Scientist: An arginine on a helix of small ribosomal subunit protein bS20, from Puia dinghuensis, meets both the CDR1 and CDR3 loops of a designed nanobody.

The target sequence is MANHKATKKDVRQAEKRRDRNRYYGKTTRNAIRDLRAIKEQKEAGEKMPEVASMIDKLAKKGVIHKNKAANLKSKLARKVNSLAAAK

The starting nanobody is QVQLVESGGGLVQPGGSLRLSCAASGISIHGETMGWYRQAPGKQRELVARSTDRGKLNYADSVKGRFTISRDNDKSTVYLQMNSLKPEDTAVYYCNIKYEGLGDSDYEQSWGQGTQVTVSS

Numbering runs sequentially along each chain, not by an antibody scheme. What surrounds that arginine?

Colleague: Target Arg36 belongs to a mostly helical site rich in lysine and arginine, with hydrophobic residues such as Ile32, Leu58 and Leu83. Every structure and binding effect here comes from computation, not measurement.

Scientist: In the binder's CDR3, Glu100 forms salt bridges with target Lys68 and Lys75, touches Leu72, and hydrogen-bonds through its backbone to Arg36. Is glutamate 100 to aspartate harmful or helpful?

Colleague: Neither, apparently: predicted binding is about the same. The shorter acid keeps target Arg36 and Lys75 but loses Lys68 and Leu72, suggesting those side-chain contacts are dispensable. The starting design remains the current lead, and only an improvement replaces it.

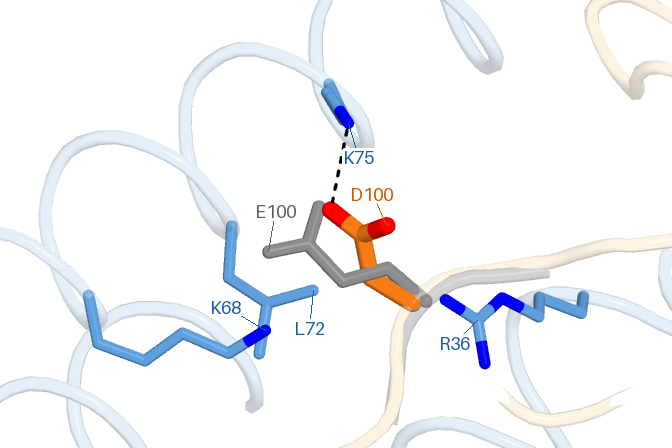
Glutamate 100 to aspartate, old side chain gray and new orange, with target Arg36, Lys68, Leu72 and Lys75 in blue. Only one of the repeated predictions is pictured each time, with dashes for its possible hydrogen bonds; the discussion ignores those that don't recur across predictions.

Scientist: Binder Gly31 in CDR1 grazes target Ser82, while Leu102 in CDR3 nestles among target Gly25, Thr28, Arg29, Ile32 and Leu58. For tighter binding, is glycine 31 to phenylalanine with leucine 102 to phenylalanine worth synthesizing?

Colleague: No, it is predicted to bind far worse. No reliable arrangement of the complex emerges, so contacts cannot show which ring is responsible.

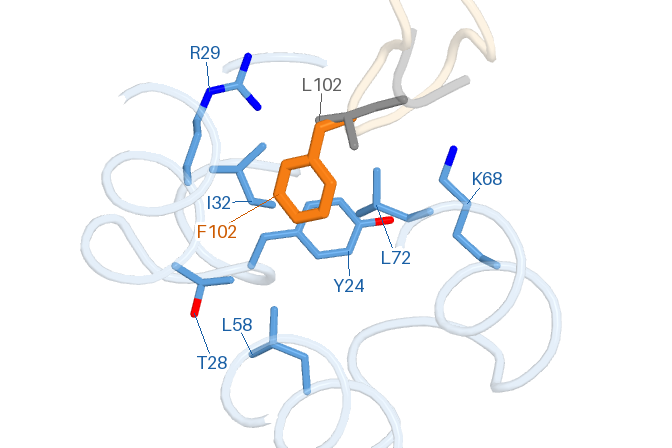
Leucine 102 to phenylalanine, with target Thr28, Arg29, Ile32 and Leu58.

Scientist: In CDR1, Ser28 rests against target Lys39 and makes backbone hydrogen bonds to Arg36 and Lys79; binder Ile29 only brushes Lys79. What would you expect from serine 28 to glycine with isoleucine 29 to leucine?

Colleague: Probably weaker binding, by the prediction. Gly28 keeps both backbone bonds but loses target Lys39. Glycine may loosen the loop, though the leucine could also contribute.

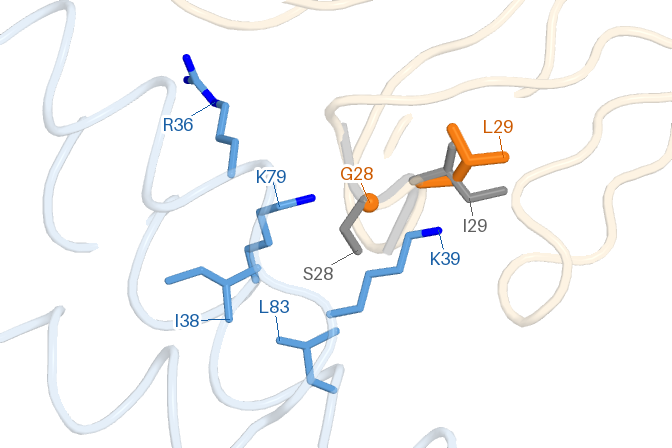
Serine 28 to glycine and isoleucine 29 to leucine, with target Arg36, Lys39 and Lys79.

Scientist: Binder Gly101 bonds through its backbone to target Lys68, one of Glu100's lysine partners. Does glutamate 100 to aspartate with glycine 101 to glutamate help or harm?

Colleague: It apparently harms predicted binding, although Glu101 keeps that bond and gains a salt bridge to target Arg29. The aspartate alone is neutral, so replacing the glycine is the likely cost, perhaps because the loop needs its flexibility.

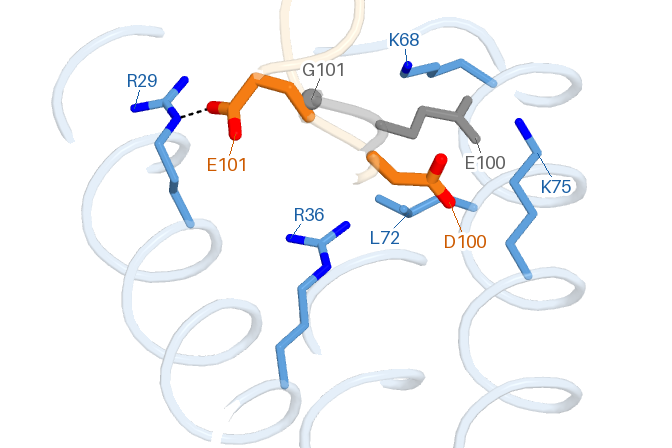
Glutamate 100 to aspartate and glycine 101 to glutamate, with target Arg29, Lys68 and Lys75.

Scientist: Back at the binder leucine against target Ile32 and Leu58, is leucine 102 to tyrosine worth making?

Colleague: No, it is expected to bind worse. Tyr102 hydrogen-bonds to the backbone of target Gly25 but loses Thr28, and binder Glu32 loses its salt bridge to target Arg36. A flat, polar-tipped ring probably fits this hydrophobic patch less well than leucine.

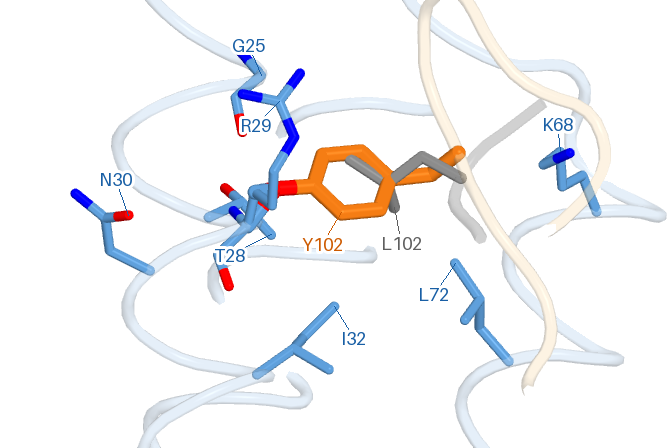
Leucine 102 to tyrosine, with target Gly25, Thr28, Arg29 and Ile32.

Scientist: What should glycine 101 to aspartate with leucine 102 to tyrosine do, where the binder meets target Lys68 and that patch?

Colleague: Probably weaken binding greatly, according to the model, which finds no trustworthy placement and so no contacts to interpret. The drop exceeds that of tyrosine alone, suggesting an added cost from replacing the glycine.

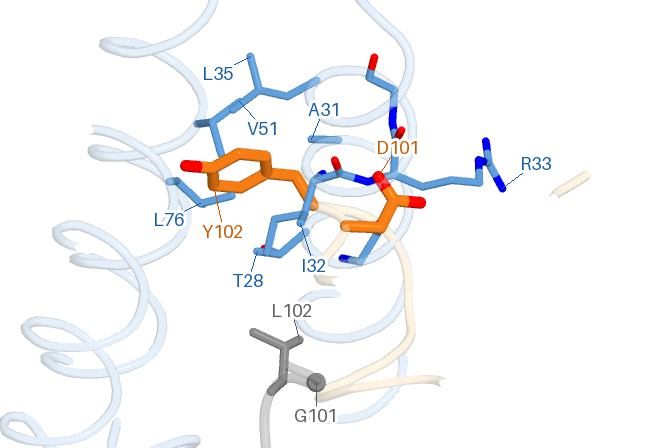
Glycine 101 to aspartate and leucine 102 to tyrosine, overlaid on the earlier design's pose, with target Thr28, Arg29 and Ile32.

Scientist: His30 in CDR1 lies against target Ser82 and Leu83, its backbone bonded to Lys79. Is histidine 30 to valine harmful or helpful?

Colleague: Helpful, apparently: predicted binding improves, and this variant becomes the current lead. Val30 has the same partners, so the contacts don't explain the gain. A compact nonpolar side chain may suit target Leu83 better than a polar ring.

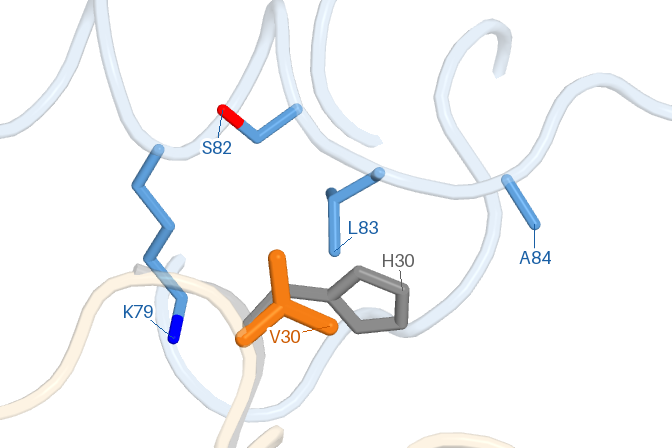
Histidine 30 to valine, with target Lys79, Ser82 and Leu83.

Scientist: Asp104 in CDR3 has no lasting contact with the target. Does aspartate 104 to tyrosine merit synthesis?

Colleague: Probably not; computed binding looks unchanged. Tyrosine finds no steady partner either, which is probably why its different chemistry matters little.

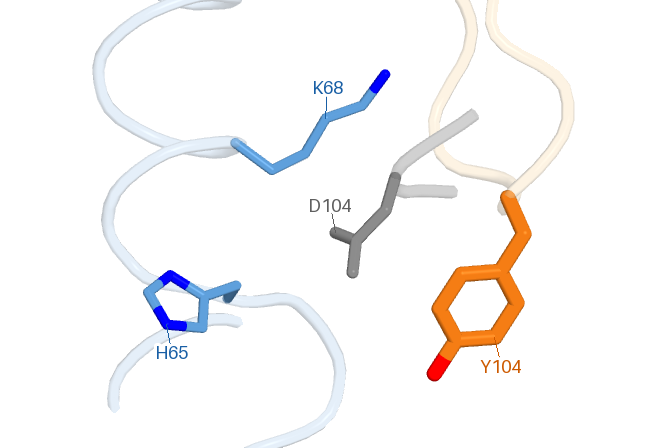
Aspartate 104 to tyrosine, with target His65 and Lys68.

Scientist: Arg54 in CDR2 sits near the likewise positive target Arg78, and binder Leu102 covers the hydrophobic patch, here including target Ile64 and Leu72. What do you expect of arginine 54 to phenylalanine with leucine 102 to histidine?

Colleague: Much weaker predicted binding. Phe54 leans on target Arg78 without the repulsion, but His102 retains only Arg29 and Ile32. Lost hydrophobic packing is the likely cause, though neither edit is isolated.

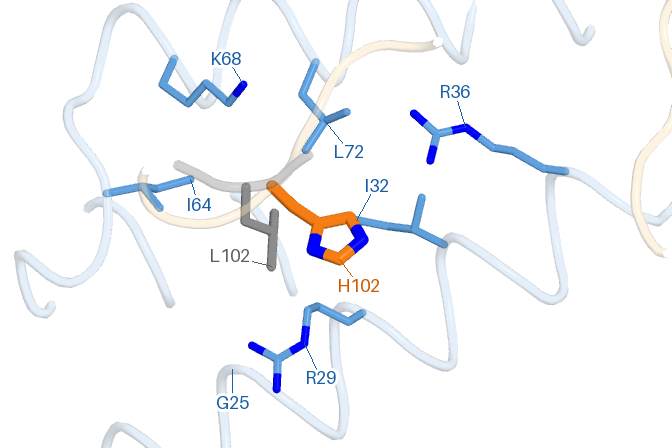
Leucine 102 to histidine, with target Arg29, Ile32, Ile64 and Leu72.

Scientist: In CDR3, Tyr99 lies against target Arg36, and Asp106 skims target Lys68. Is tyrosine 99 to tryptophan with aspartate 106 to glutamate harmful or helpful?

Colleague: Helpful, the prediction suggests, and both edits join Val30 in the current lead. Each new residue keeps its predecessor's contact. Tryptophan offers arginine a broader aromatic face, but the gain cannot be assigned to either edit.

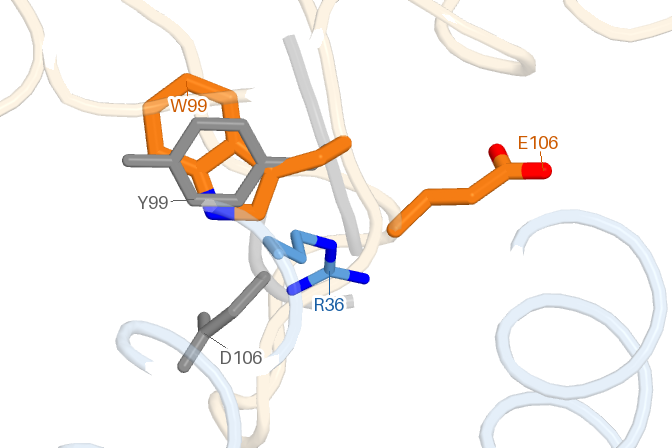
Tyrosine 99 to tryptophan and aspartate 106 to glutamate, with target Arg36.

Scientist: In CDR1, Gly26 and Ile29 scarcely reach target Ala37 and Lys79, respectively. Is glycine 26 to aspartate with isoleucine 29 to tyrosine worth synthesizing?

Colleague: No, modelled binding is far worse, with no dependable structure to inspect. These binder positions may shape the loop despite touching so little.

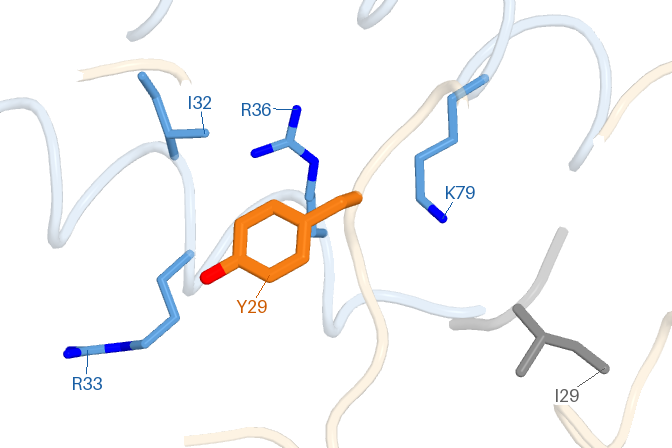
Isoleucine 29 to tyrosine, overlaid on the earlier design's pose, with target Ile32, Arg33, Arg36 and Lys79.

Scientist: And what would glycine 26 to asparagine do alone, at that faint contact with target Ala37?

Colleague: Probably weaken binding, as computed. Asn26 still only grazes it, while binder Glu100 loses its backbone bond to target Arg36 and its packing against Lys68 and Leu72. The effect looks indirect, perhaps because glycine permits a backbone shape that other residues resist.

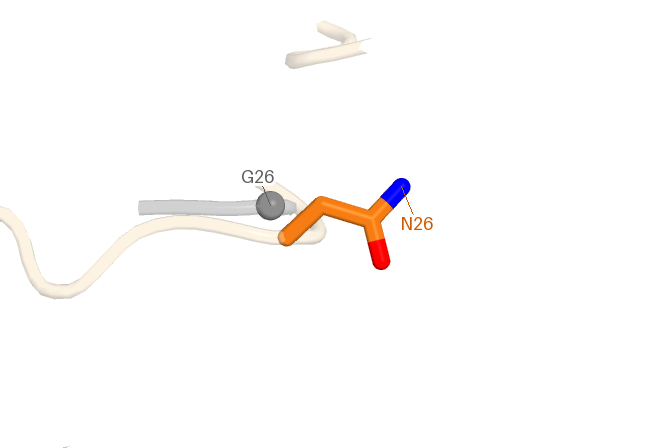
Glycine 26 to asparagine, with no target residue close enough to draw.

Scientist: Binder Val30 touches target Ser82 and Leu83 and bonds to Lys79. Does valine 30 to proline hurt or help?

Colleague: Neither, apparently, in the model, so valine stays. Proline keeps those contacts, and binder Ser28 gains hydrogen bonds without evident benefit. That fits a preference for compact nonpolar residues here.

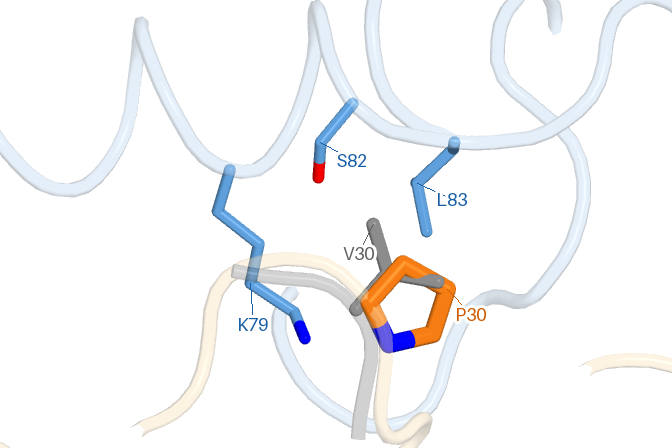
Valine 30 to proline, with target Lys79, Ser82 and Leu83.

Scientist: Take valine 30 to isoleucine, beside target Leu83, with leucine 102 to alanine, on the patch around target Ile32. Is that variant worth making?

Colleague: No, it is predicted to bind far worse. Ile30 keeps its contacts and adds target Ala86, but Ala102 merely brushes target Lys68 and Leu72. Binder Glu100 also loses its bonds to target Arg36 and Lys68. Alanine is probably too short for the patch, though the edits aren't separated.

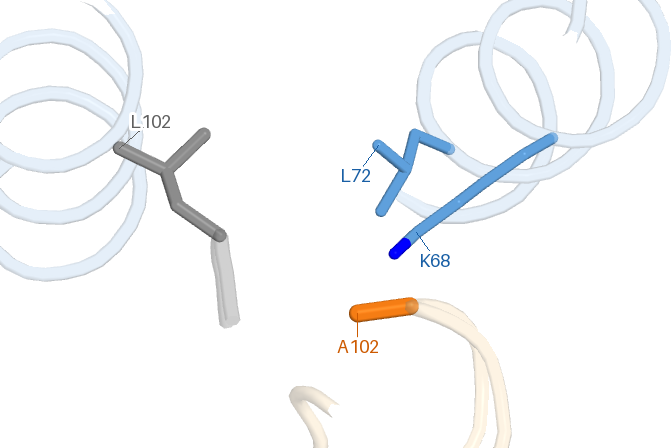
Leucine 102 to alanine, the old binder overlaid on the new pose, with target Lys68 and Leu72.

Scientist: Glu32 in CDR1 forms salt bridges with target Arg36 and Lys79. What, if anything, would glutamate 32 to aspartate do?

Colleague: I'd expect it to weaken binding greatly. Both bridges survive, but binder Ile27 loses its packing against target Arg36, binder Ser28 its backbone bond there, and Val30 its contact with target Leu83. The shorter acid may pull CDR1 out of position to reach its partners.

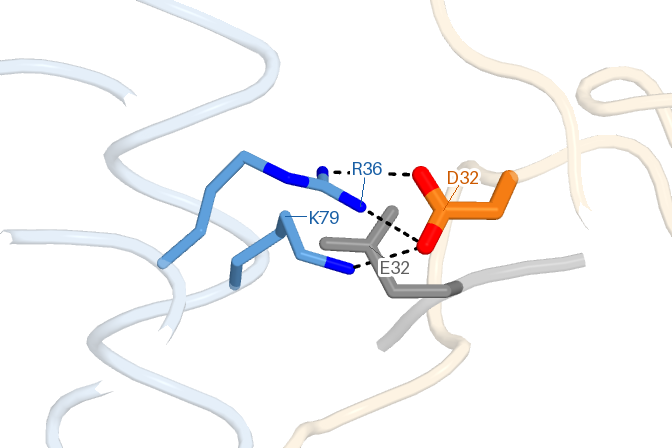
Glutamate 32 to aspartate, with target Arg36 and Lys79.

Scientist: Asp53 in CDR2 pairs with target Arg78. Is aspartate 53 to glycine harmful or helpful?

Colleague: Very harmful to predicted binding, apparently. Glycine makes no stable contact, so the lost salt bridge is the likely reason, possibly with added loop flexibility.

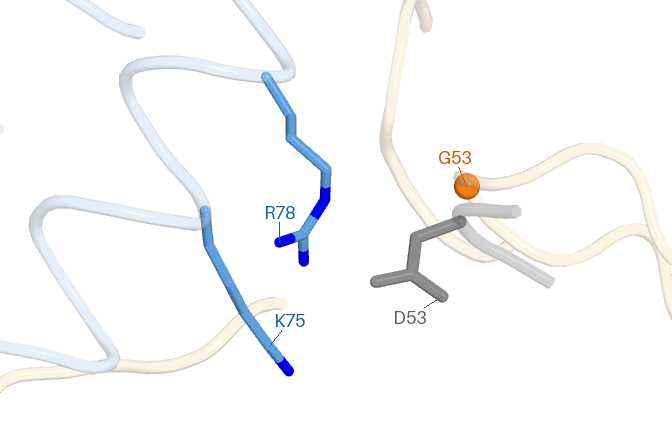
Aspartate 53 to glycine, with target Lys75 and Arg78.

Scientist: Given binder Gly101's backbone bond to target Lys68, is glycine 101 to phenylalanine worth synthesizing?

Colleague: No, computed binding is far worse. Phe101 reaches target Arg29 and Ile32, but the binder shifts and that bond disappears, as do hydrogen bonds from binder Ser76 to target Lys39 and from Glu100 to target Arg36. With acidic replacements also faring poorly, this position seems to need glycine's small size or flexibility.

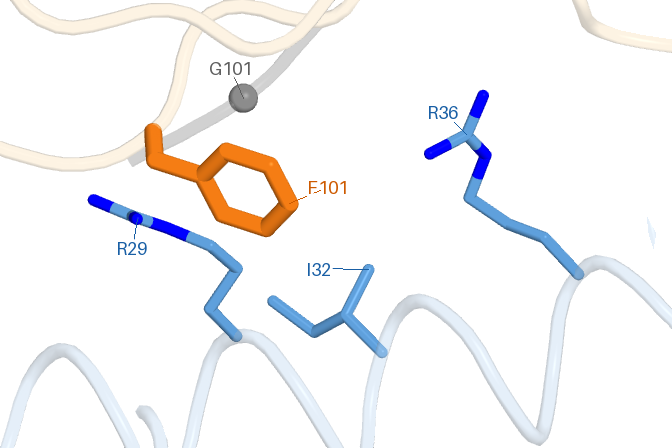
Glycine 101 to phenylalanine, with target Arg29, Ile32 and Arg36.

Scientist: Binder Trp99 rests on target Arg36, and Glu100 bridges target Lys68 and Lys75. What would you expect from tryptophan 99 to isoleucine with glutamate 100 to aspartate?

Colleague: Probably nothing; predicted binding stays about level, so neither is kept. Ile99 still touches target Arg36 and Asp100 keeps Lys75, although the Lys68 bridge and binder Glu32's bridge to Arg36 are lost. An aromatic ring at 99 seems optional.

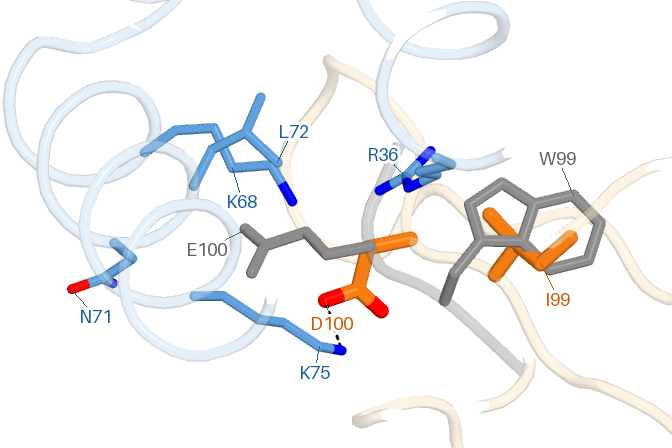
Tryptophan 99 to isoleucine and glutamate 100 to aspartate, with target Arg36, Lys68 and Lys75.

Scientist: Which design is best overall?

Colleague: The one carrying histidine 30 to valine, tyrosine 99 to tryptophan and aspartate 106 to glutamate. It is predicted to bind far better than the start, with moderate confidence in the modelled interface.

Its sequence is QVQLVESGGGLVQPGGSLRLSCAASGISIVGETMGWYRQAPGKQRELVARSTDRGKLNYADSVKGRFTISRDNDKSTVYLQMNSLKPEDTAVYYCNIKWEGLGDSEYEQSWGQGTQVTVSS

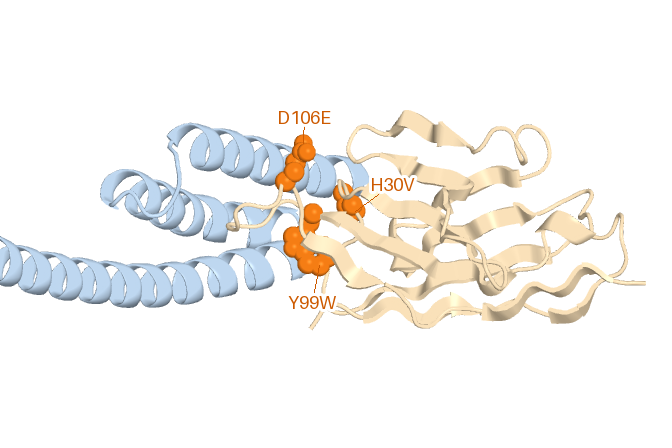
The final complex, target pale blue and binder pale orange, with side chains that differ from the start as orange spheres.

Scientist: So what does this target want from a binder?

Colleague: The predictions favor acids facing its positive charges: glutamate specifically at binder position 32 for target Arg36 and Lys79, aspartate at 53 for Arg78, and either acid at 100 for Lys75. For packing, they favor leucine at 102 against target Ile32 and Leu58, valine or proline at 30 against Leu83, and a sizeable hydrophobic residue at 99 against Arg36.

They disfavor replacing binder Gly26 or Gly101, shortening Glu32 and removing the acid at 53, and every variant with a ring or alanine at 102 fares worse. An added contact seems to be worth little if it disturbs how the loops sit against target Arg36 and Lys68.